Tuning a minibinder against a hemerythrin-like protein

A methionine lies on the helical surface of a hemerythrin-like domain-containing protein from Zoogloea, offering its flexible, greasy side chain to a partner. With nearby phenylalanines, an isoleucine and a cysteine, it forms a hydrophobic patch bordered by serines and charged residues. This protein is the target for a 63-residue minibinder. Every verdict on binding here comes from a prediction, and the structures too are computed rather than measured.

Target sequence: MPRHSATLPSAPAPGRPLRQSCLNMLTGYSRQRLLRLIDSLLTAERPPTRSTLSEMMSEFFEHAIVHFEAEDAWLSEIGYPDASHHSSEHRSLVETFSDVCFLIMESHESPWHAFLDRICIPLYRHLTEEDRKVISFLEARHIA

Starting binder: VETAVEKLKRRMAKFLPKAIKEFAESADDDDDDDDDIAEEAIFIARFFLILYRALYYLARRER

A model of the two together, with the target as the first chain:
């Protein structure tokens, strides 16, 4: 929703509310927590124990769901044209997450690699690619 | 064709009896397995909480 800059008493600066809303979403706690967790996991020298992995997956999933719900609502609100596709990617990631849960519960070997390869890397790509696309959309609308 | 929600429900329903059976078999072994059994139960419980949350998420978005 655009702001009415002509009626601002002193602040906020005209043209910044949507850009600031974008920055707030892109720097949101859950999103940043996910990125930090993924980076930590991709650079780890040793796999976690099964117990630690389950705790990490529980925290990871909670942040993912919180982020997905908030992002879907925000992208719809700003009129992002690919919001439907974006939501479809969230659903696909949740489906894959459930598949990995079964794989880990059913397997005692290499559960760590399944989490990295099927969840962490695809989610990292999704989060970073969406940043670029959303920024490009907002720049195209608000530069004009 | 099976939806993501139907698939997840089916897999949970098939897995839960297997997990209970495995838990019961471990409990029959010895006293040292009690701590290991508890850890495995917590492990499985965490994943089932994730699975129920995933089921709820997918069900709300299925049309």
């Amino acid at each position: 929703m655009p702001r009415h800059s002509a009626t601002l008493p002193s602040a906020p600066a005209p043209g910044r509310p949507l850009r600031q809303s974008c920055l707030n979403m892109l720097t949101g706690y859950s999103r940043q927590r996910l990125l930090r967790l993924i980076d930590s996991l991709l650079t780890a020298e040793r796999p976690p124990t099964r117990s630690t992995l389950s705790e990490m997956m529980s925290e990871f999933f909670e942040h993912a769901i919180v982020h997905f719900e908030a992002e879907d609502a925000w992208l719809s609100e700003i009129g992002y044209p690919d919001a439907s596709h974006h939501s479809s990617e969230h659903r696909s990631l949740v489906e894959t997450f459930s598949d990995v849960c079964f794989l880990i519960m059913e397997s005692h070997e290499s559960p760590w690699h399944a989490f990295l390869d099927r969840i962490c890397i695809p989610l990292y790509r999704h989060l970073t690619e969406e940043d670029r696309k959303v920024i490009s959309f907002l720049e195209a609308r608000h530069i004009a | 064709v099976e939806t993501a929600v139907e698939k997840l429900k089916r897999r949970m329903a098939k897995f839960l009896p297997k997990a209970i059976k495995e838990f019961a078999e471990s409990a029959d072994d010895d006293d040292d397995d009690d701590d290991d059994i508890a850890e495995e139960a917590i492990f499985i419980a965490r994943f089932f909480l994730i699975l129920y949350r995933a089921l709820y998420y997918l069900a709300r978005r299925e049309r």

The binder's second helix lays F43, F47, I50 and L51 across the patch, which runs from the target's M105 to its F61. The first helix lies alongside, touching target residues from E95 to E106. Each candidate makes one swap in the reference, meaning the best design so far, and is compared with it. The starting binder is the first reference.

Q: What does A4R do, near the start of the first helix?

A: Predicted binding is unchanged. The alanine rests against the target's E95, and arginine adds a salt bridge to it. However, it also brings a positive charge close to the target's R91, so attraction and repulsion may cancel. The swap is not kept.

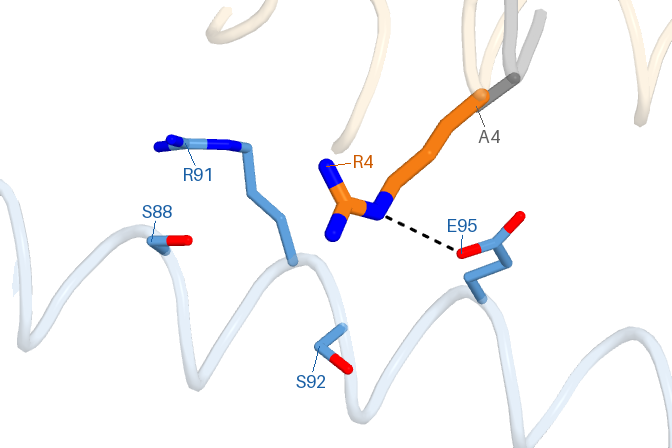
The A4R swap, with the old side chain in gray, the new one in orange and target residues, including R91 and E95, in blue. Dashes in these pictures mark polar contacts in a single prediction; the text follows the consensus of the predictions, so the two can differ.

Q: How does L16K fare, further along that helix?

A: It ranks about the same. Neither leucine nor lysine makes lasting contact with the target here, which probably explains why trading a hydrophobic group for a charge matters so little. The reference stands.

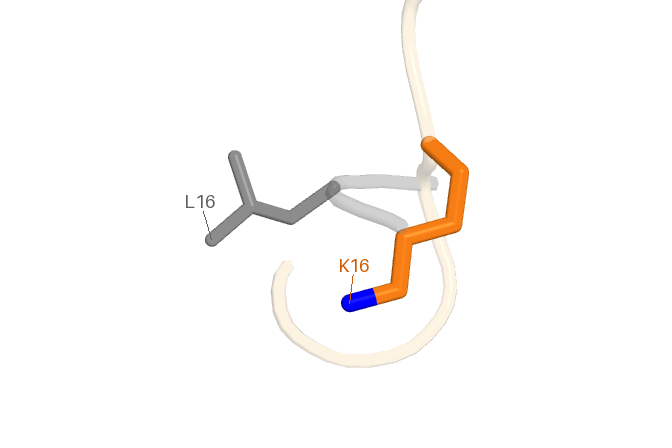
The L16K swap, with no target residue near enough to be drawn.

Q: What about F47Y, in the second helix?

A: The swap is predicted to be tolerated, without a gain. Tyrosine keeps the phenylalanine's contacts with the target's S54, M57, C101, I104 and M105, and adds a hydrogen bond to the backbone of S54. That bond may only repay the cost of taking a hydroxyl out of water. The reference keeps F47.

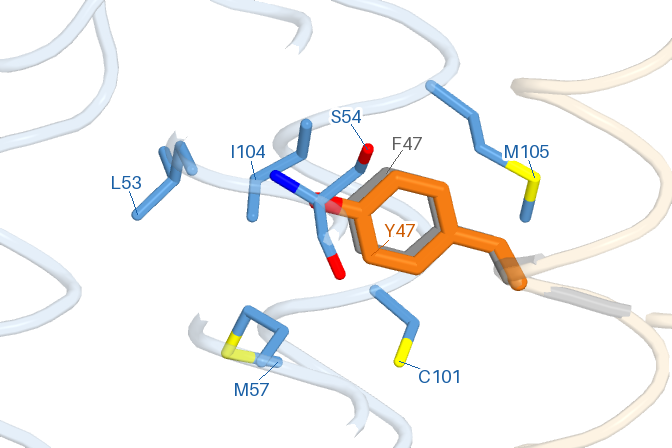
F47Y among target residues S54, M57, C101, I104 and M105.

Q: What happens with I50W, one turn further on?

A: Computed binding goes down. Isoleucine nestles among the target's M57, S58, F61, F97 and C101. Tryptophan hydrogen-bonds to S58 but touches only that residue and F61, suggesting that its rings are too large to settle in. Elsewhere, the binder's R46 loses its salt bridge to target E55, while its R60 gains one to E69. The swap is dropped.

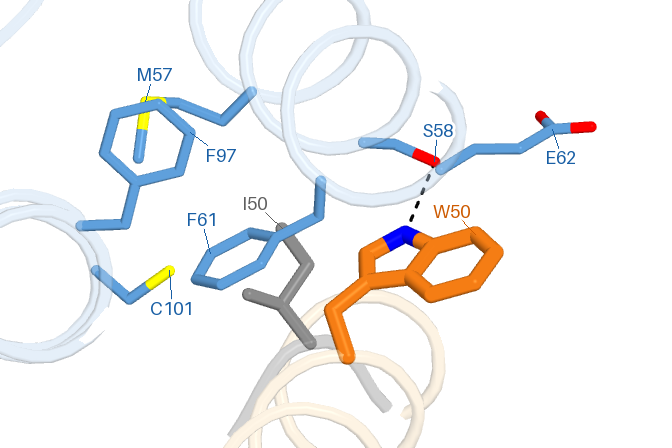
I50W with target residues M57, S58, F61, F97 and C101.

Q: Does I44T, also in the second helix, make a difference?

A: The candidate ranks level with the reference and is set aside. Isoleucine leans on the target's M105, whereas the smaller, more polar threonine only grazes it, and the binder's F43 loses touch with M105 too. These particular contacts with the methionine appear dispensable.

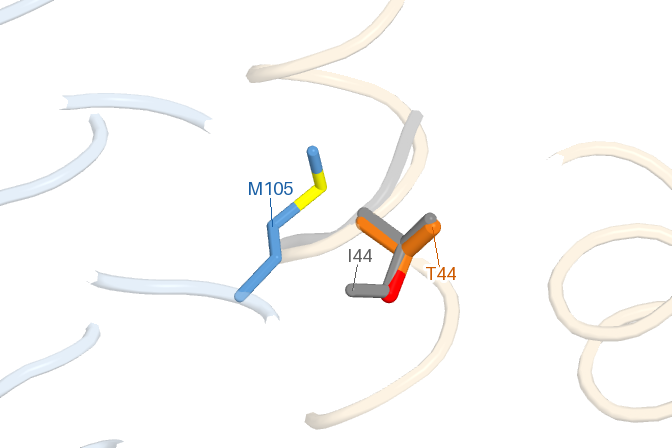
I44T beside the target's M105.

Q: And F43Y, next door?

A: Computed binding holds steady. Phenylalanine reaches the target's R50, S54, I104 and M105, while tyrosine keeps only R50 and S54. Its hydroxyl may suit the polar border better than the hydrophobic patch, but there is no net benefit, and the reference stays.

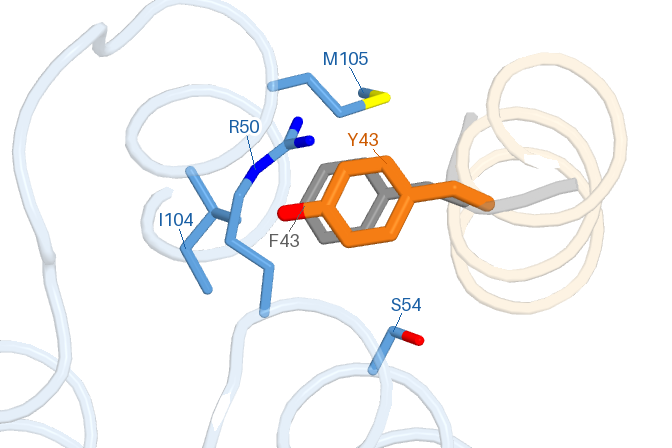
F43Y with target residues R50, S54, I104 and M105.

Q: What comes of I50V, which shortens the side chain by one carbon?

A: Predicted binding is unchanged. Valine still meets the target's S58, F61 and F97 but lets go of M57 and C101, and a salt bridge appears between binder R60 and target E69. A slightly smaller hydrophobic group seems adequate here, though the reference retains isoleucine.

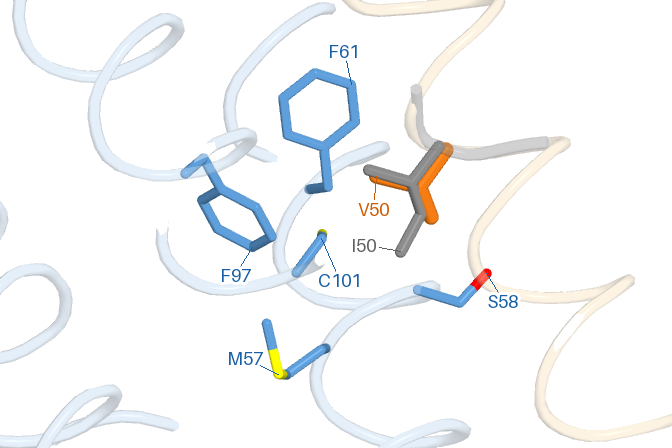
I50V among target residues M57, S58, F61, F97 and C101.

Q: How does I50T compare with the reference?

A: It is predicted to destabilize the complex and is discarded. Of the isoleucine's partners on the target, threonine keeps just F61 and F97. Threonine is nearly the shape of valine, with a hydroxyl replacing a methyl, so the likely problem is a polar group in greasy surroundings. The bridge from binder R60 to target E69 forms here as well, so it cannot explain why the two differ.

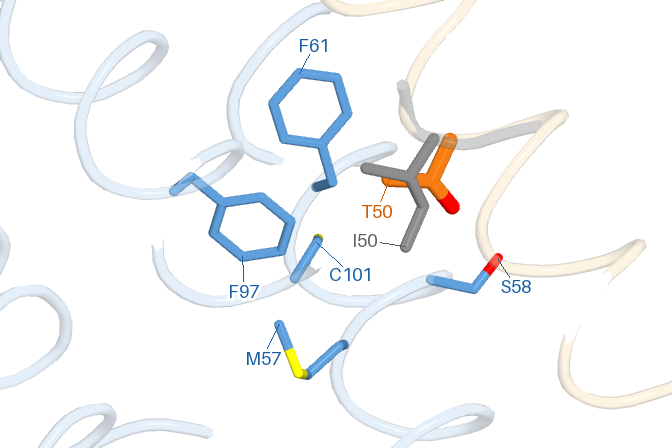
I50T among target residues M57, S58, F61, F97 and C101.

Q: What does R61M do, near the binder's C terminus?

A: It ranks about the same. Arginine's salt bridge with the target's D72 gives way to a methionine contact with S87. Ion pairs at the edge of an interface compete with water and often contribute little, which may be the case here. The arginine stays.

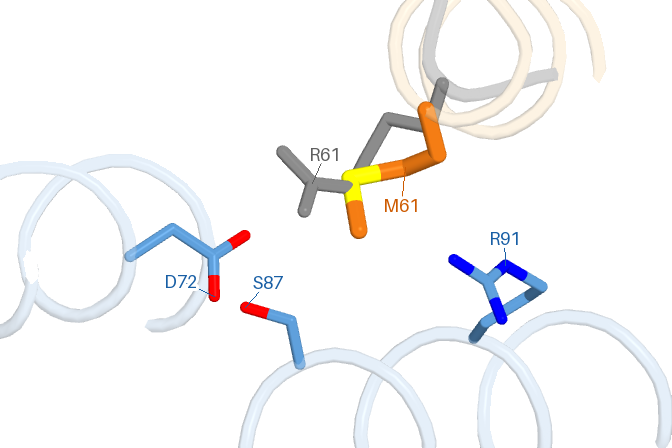
R61M with target residues D72, S87 and R91.

Q: What about E40Q, early in the second helix?

A: This is predicted to be tolerated. Glutamate pairs with the target's R50, while the neutral glutamine finds no regular partner. This peripheral salt bridge also looks optional, but removing it gains nothing, so the reference is unaltered.

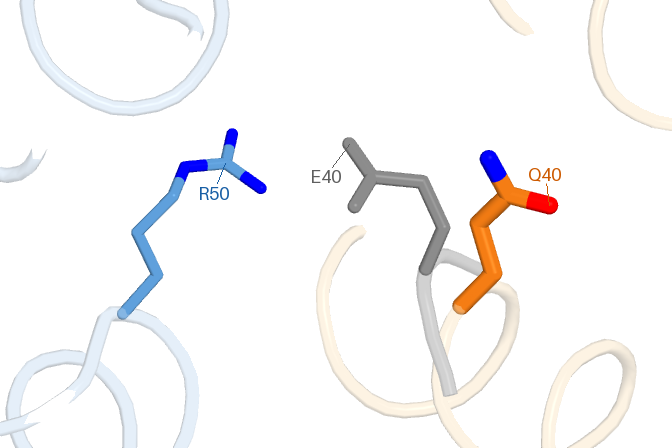
E40Q near the target's R50.

Q: How does F43I fare, one turn along?

A: Predicted binding is improved, and this candidate becomes the reference. Isoleucine gives up the ring's contacts with the target's I104 and M105, keeps R50 and S54, and adds S51. The binder's E39 now touches S51 too and hydrogen-bonds to it. Tyrosine sheds the same hydrophobic contacts without benefit, so the gain plausibly comes from a compact side chain allowing a closer fit around S51.

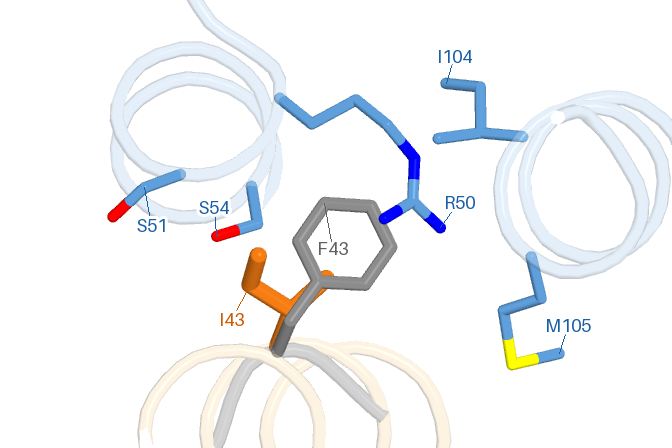
F43I with target residues R50, S51, S54, I104 and M105.

Q: With F43I carried forward, what does A4P do?

A: Computed binding is essentially unchanged. Proline rests on the target's E95 as alanine does, although binder F15 parts from target F102 and binder R53 loses its salt bridge to E62. A helix often accepts proline in its first turn, where the backbone NH is not needed for helical hydrogen bonds. The swap is not kept.

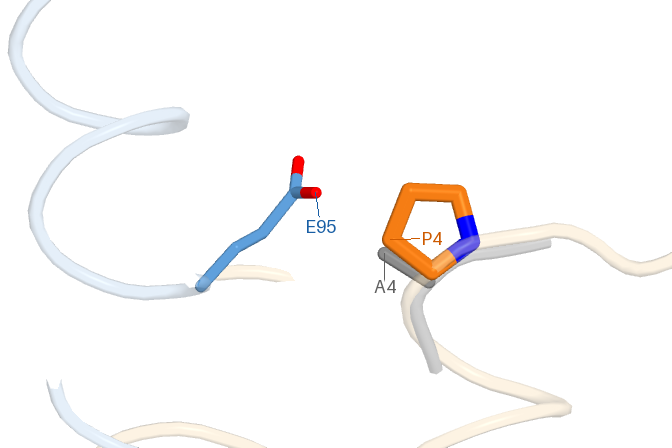
A4P beside the target's E95.

Q: What happens when I50V is made in this new reference?

A: It again ranks about the same. Valine loses the target's M57 but this time holds C101 along with S58, F61 and F97. The result supports the idea that either branched hydrophobic residue fits, and the binder keeps I50.

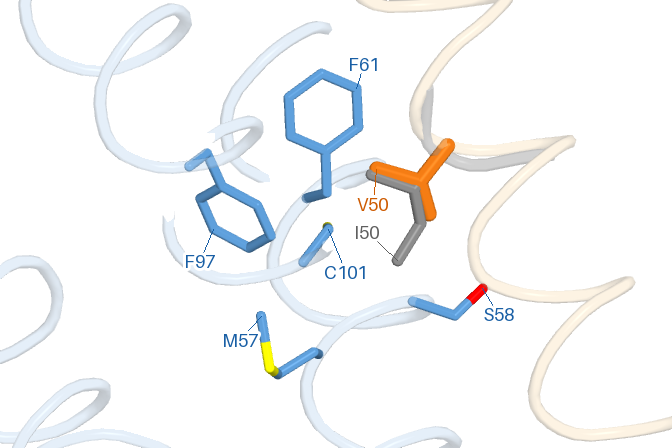
I50V with target residues M57, S58, F61, F97 and C101.

Q: What is the effect of I44W?

A: Predicted binding is reduced, so isoleucine stays. Both side chains lie against the target's M105, and the contacts do not explain the drop. Since the smaller threonine is tolerated in the starting binder, bulk is a possible cause.

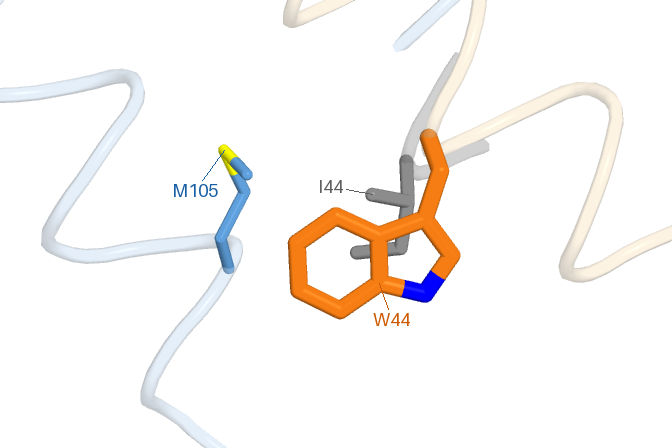
I44W beside the target's M105.

Q: How about R53G, later in the second helix?

A: The candidate ranks alongside the reference and is not adopted. Arginine lies across the target's F61 and I65 and forms a salt bridge with E62, whereas glycine scarcely reaches F61. The hydrogen bond from binder E39 to target S51 also disappears, so that bond alone is unlikely to account for the benefit of F43I. Why these losses cost so little is unclear from the contacts.

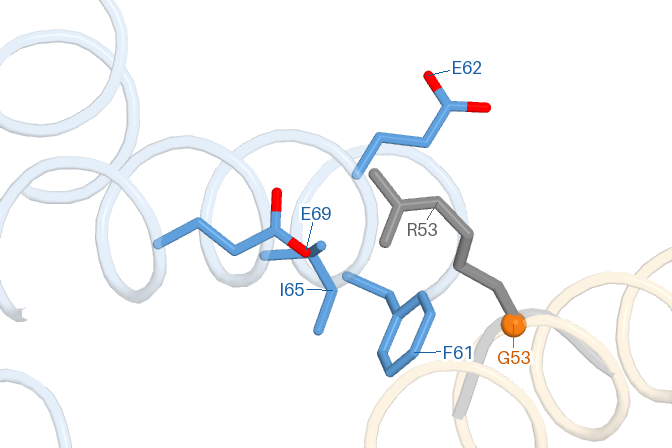
R53G with target residues F61, E62, I65 and E69.

Q: What does R11P do, in the first helix?

A: It is predicted to be severely damaging and is rejected. Proline still touches the target's F102 but loses arginine's salt bridge to D99. Binder L8 also comes away from F102, and binder Y57 from target R91. Unlike position 4, this site is well inside the helix, where proline probably distorts the backbone. The swap cannot separate that effect from the lost charge.

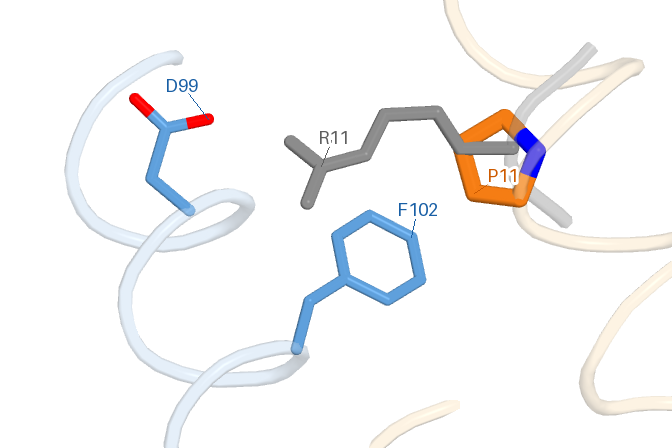
R11P with target residues D99 and F102.

Q: How does F47M fare, back in the second helix?

A: Computed binding goes up, and the swap is kept. Methionine retains the target's S54, C101, I104 and M105 but no longer meets M57, and binder F15 loses contact with target F102. With no new partner, the contacts offer no direct explanation. A flexible side chain may follow this surface more comfortably than the rigid ring of phenylalanine or tyrosine.

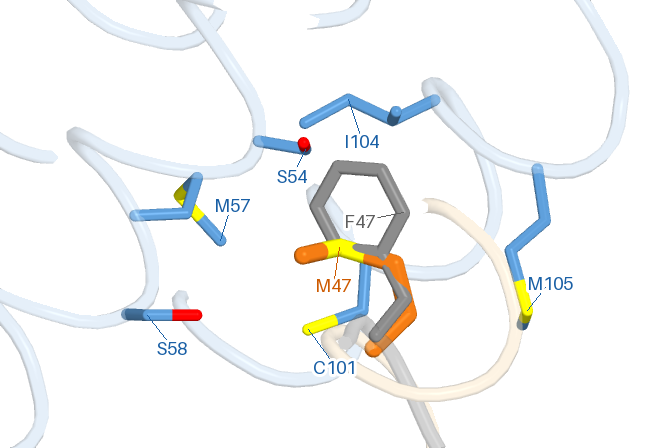
F47M among target residues S54, M57, C101, I104 and M105.

The best design overall is F43I+F47M, which ranks better than the starting binder and has a confidently predicted interface.

Final binder: VETAVEKLKRRMAKFLPKAIKEFAESADDDDDDDDDIAEEAIIIARMFLILYRALYYLARRER

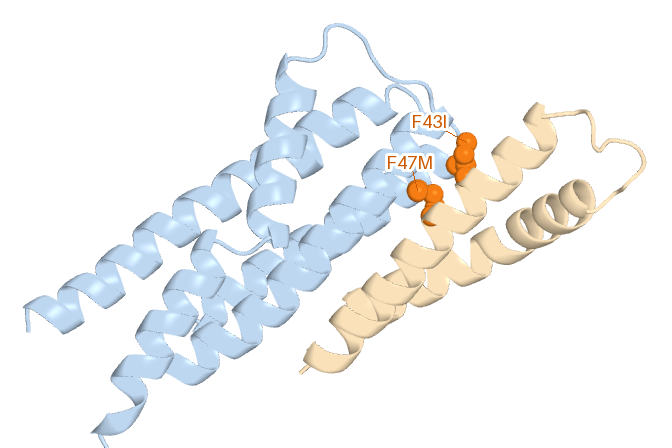
The whole final complex, with the target in pale blue, the binder in pale orange and the side chains changed by F43I+F47M as orange spheres.

For this target, the predictions favor a helix that covers the patch from F61 to M105 with medium-sized hydrophobic side chains. On the binder, that means isoleucine at 43, against the target's R50, S51 and S54, and methionine at 47, against C101, I104 and M105, each in preference to an aromatic ring. Binder position 50, facing the target's F61, is best served by isoleucine or valine. In the first helix, they favor keeping R11, which pairs with the target's D99, although proline is the only alternative tried.

The salt bridges made by binder E40, R53 and R61 can each be removed at little predicted cost, and an extra polar bond from position 4 or 47 brings no computed gain. What the predictions advise against is tryptophan at 44 or 50, a polar side chain such as threonine at 50, and above all a proline in the body of the first helix.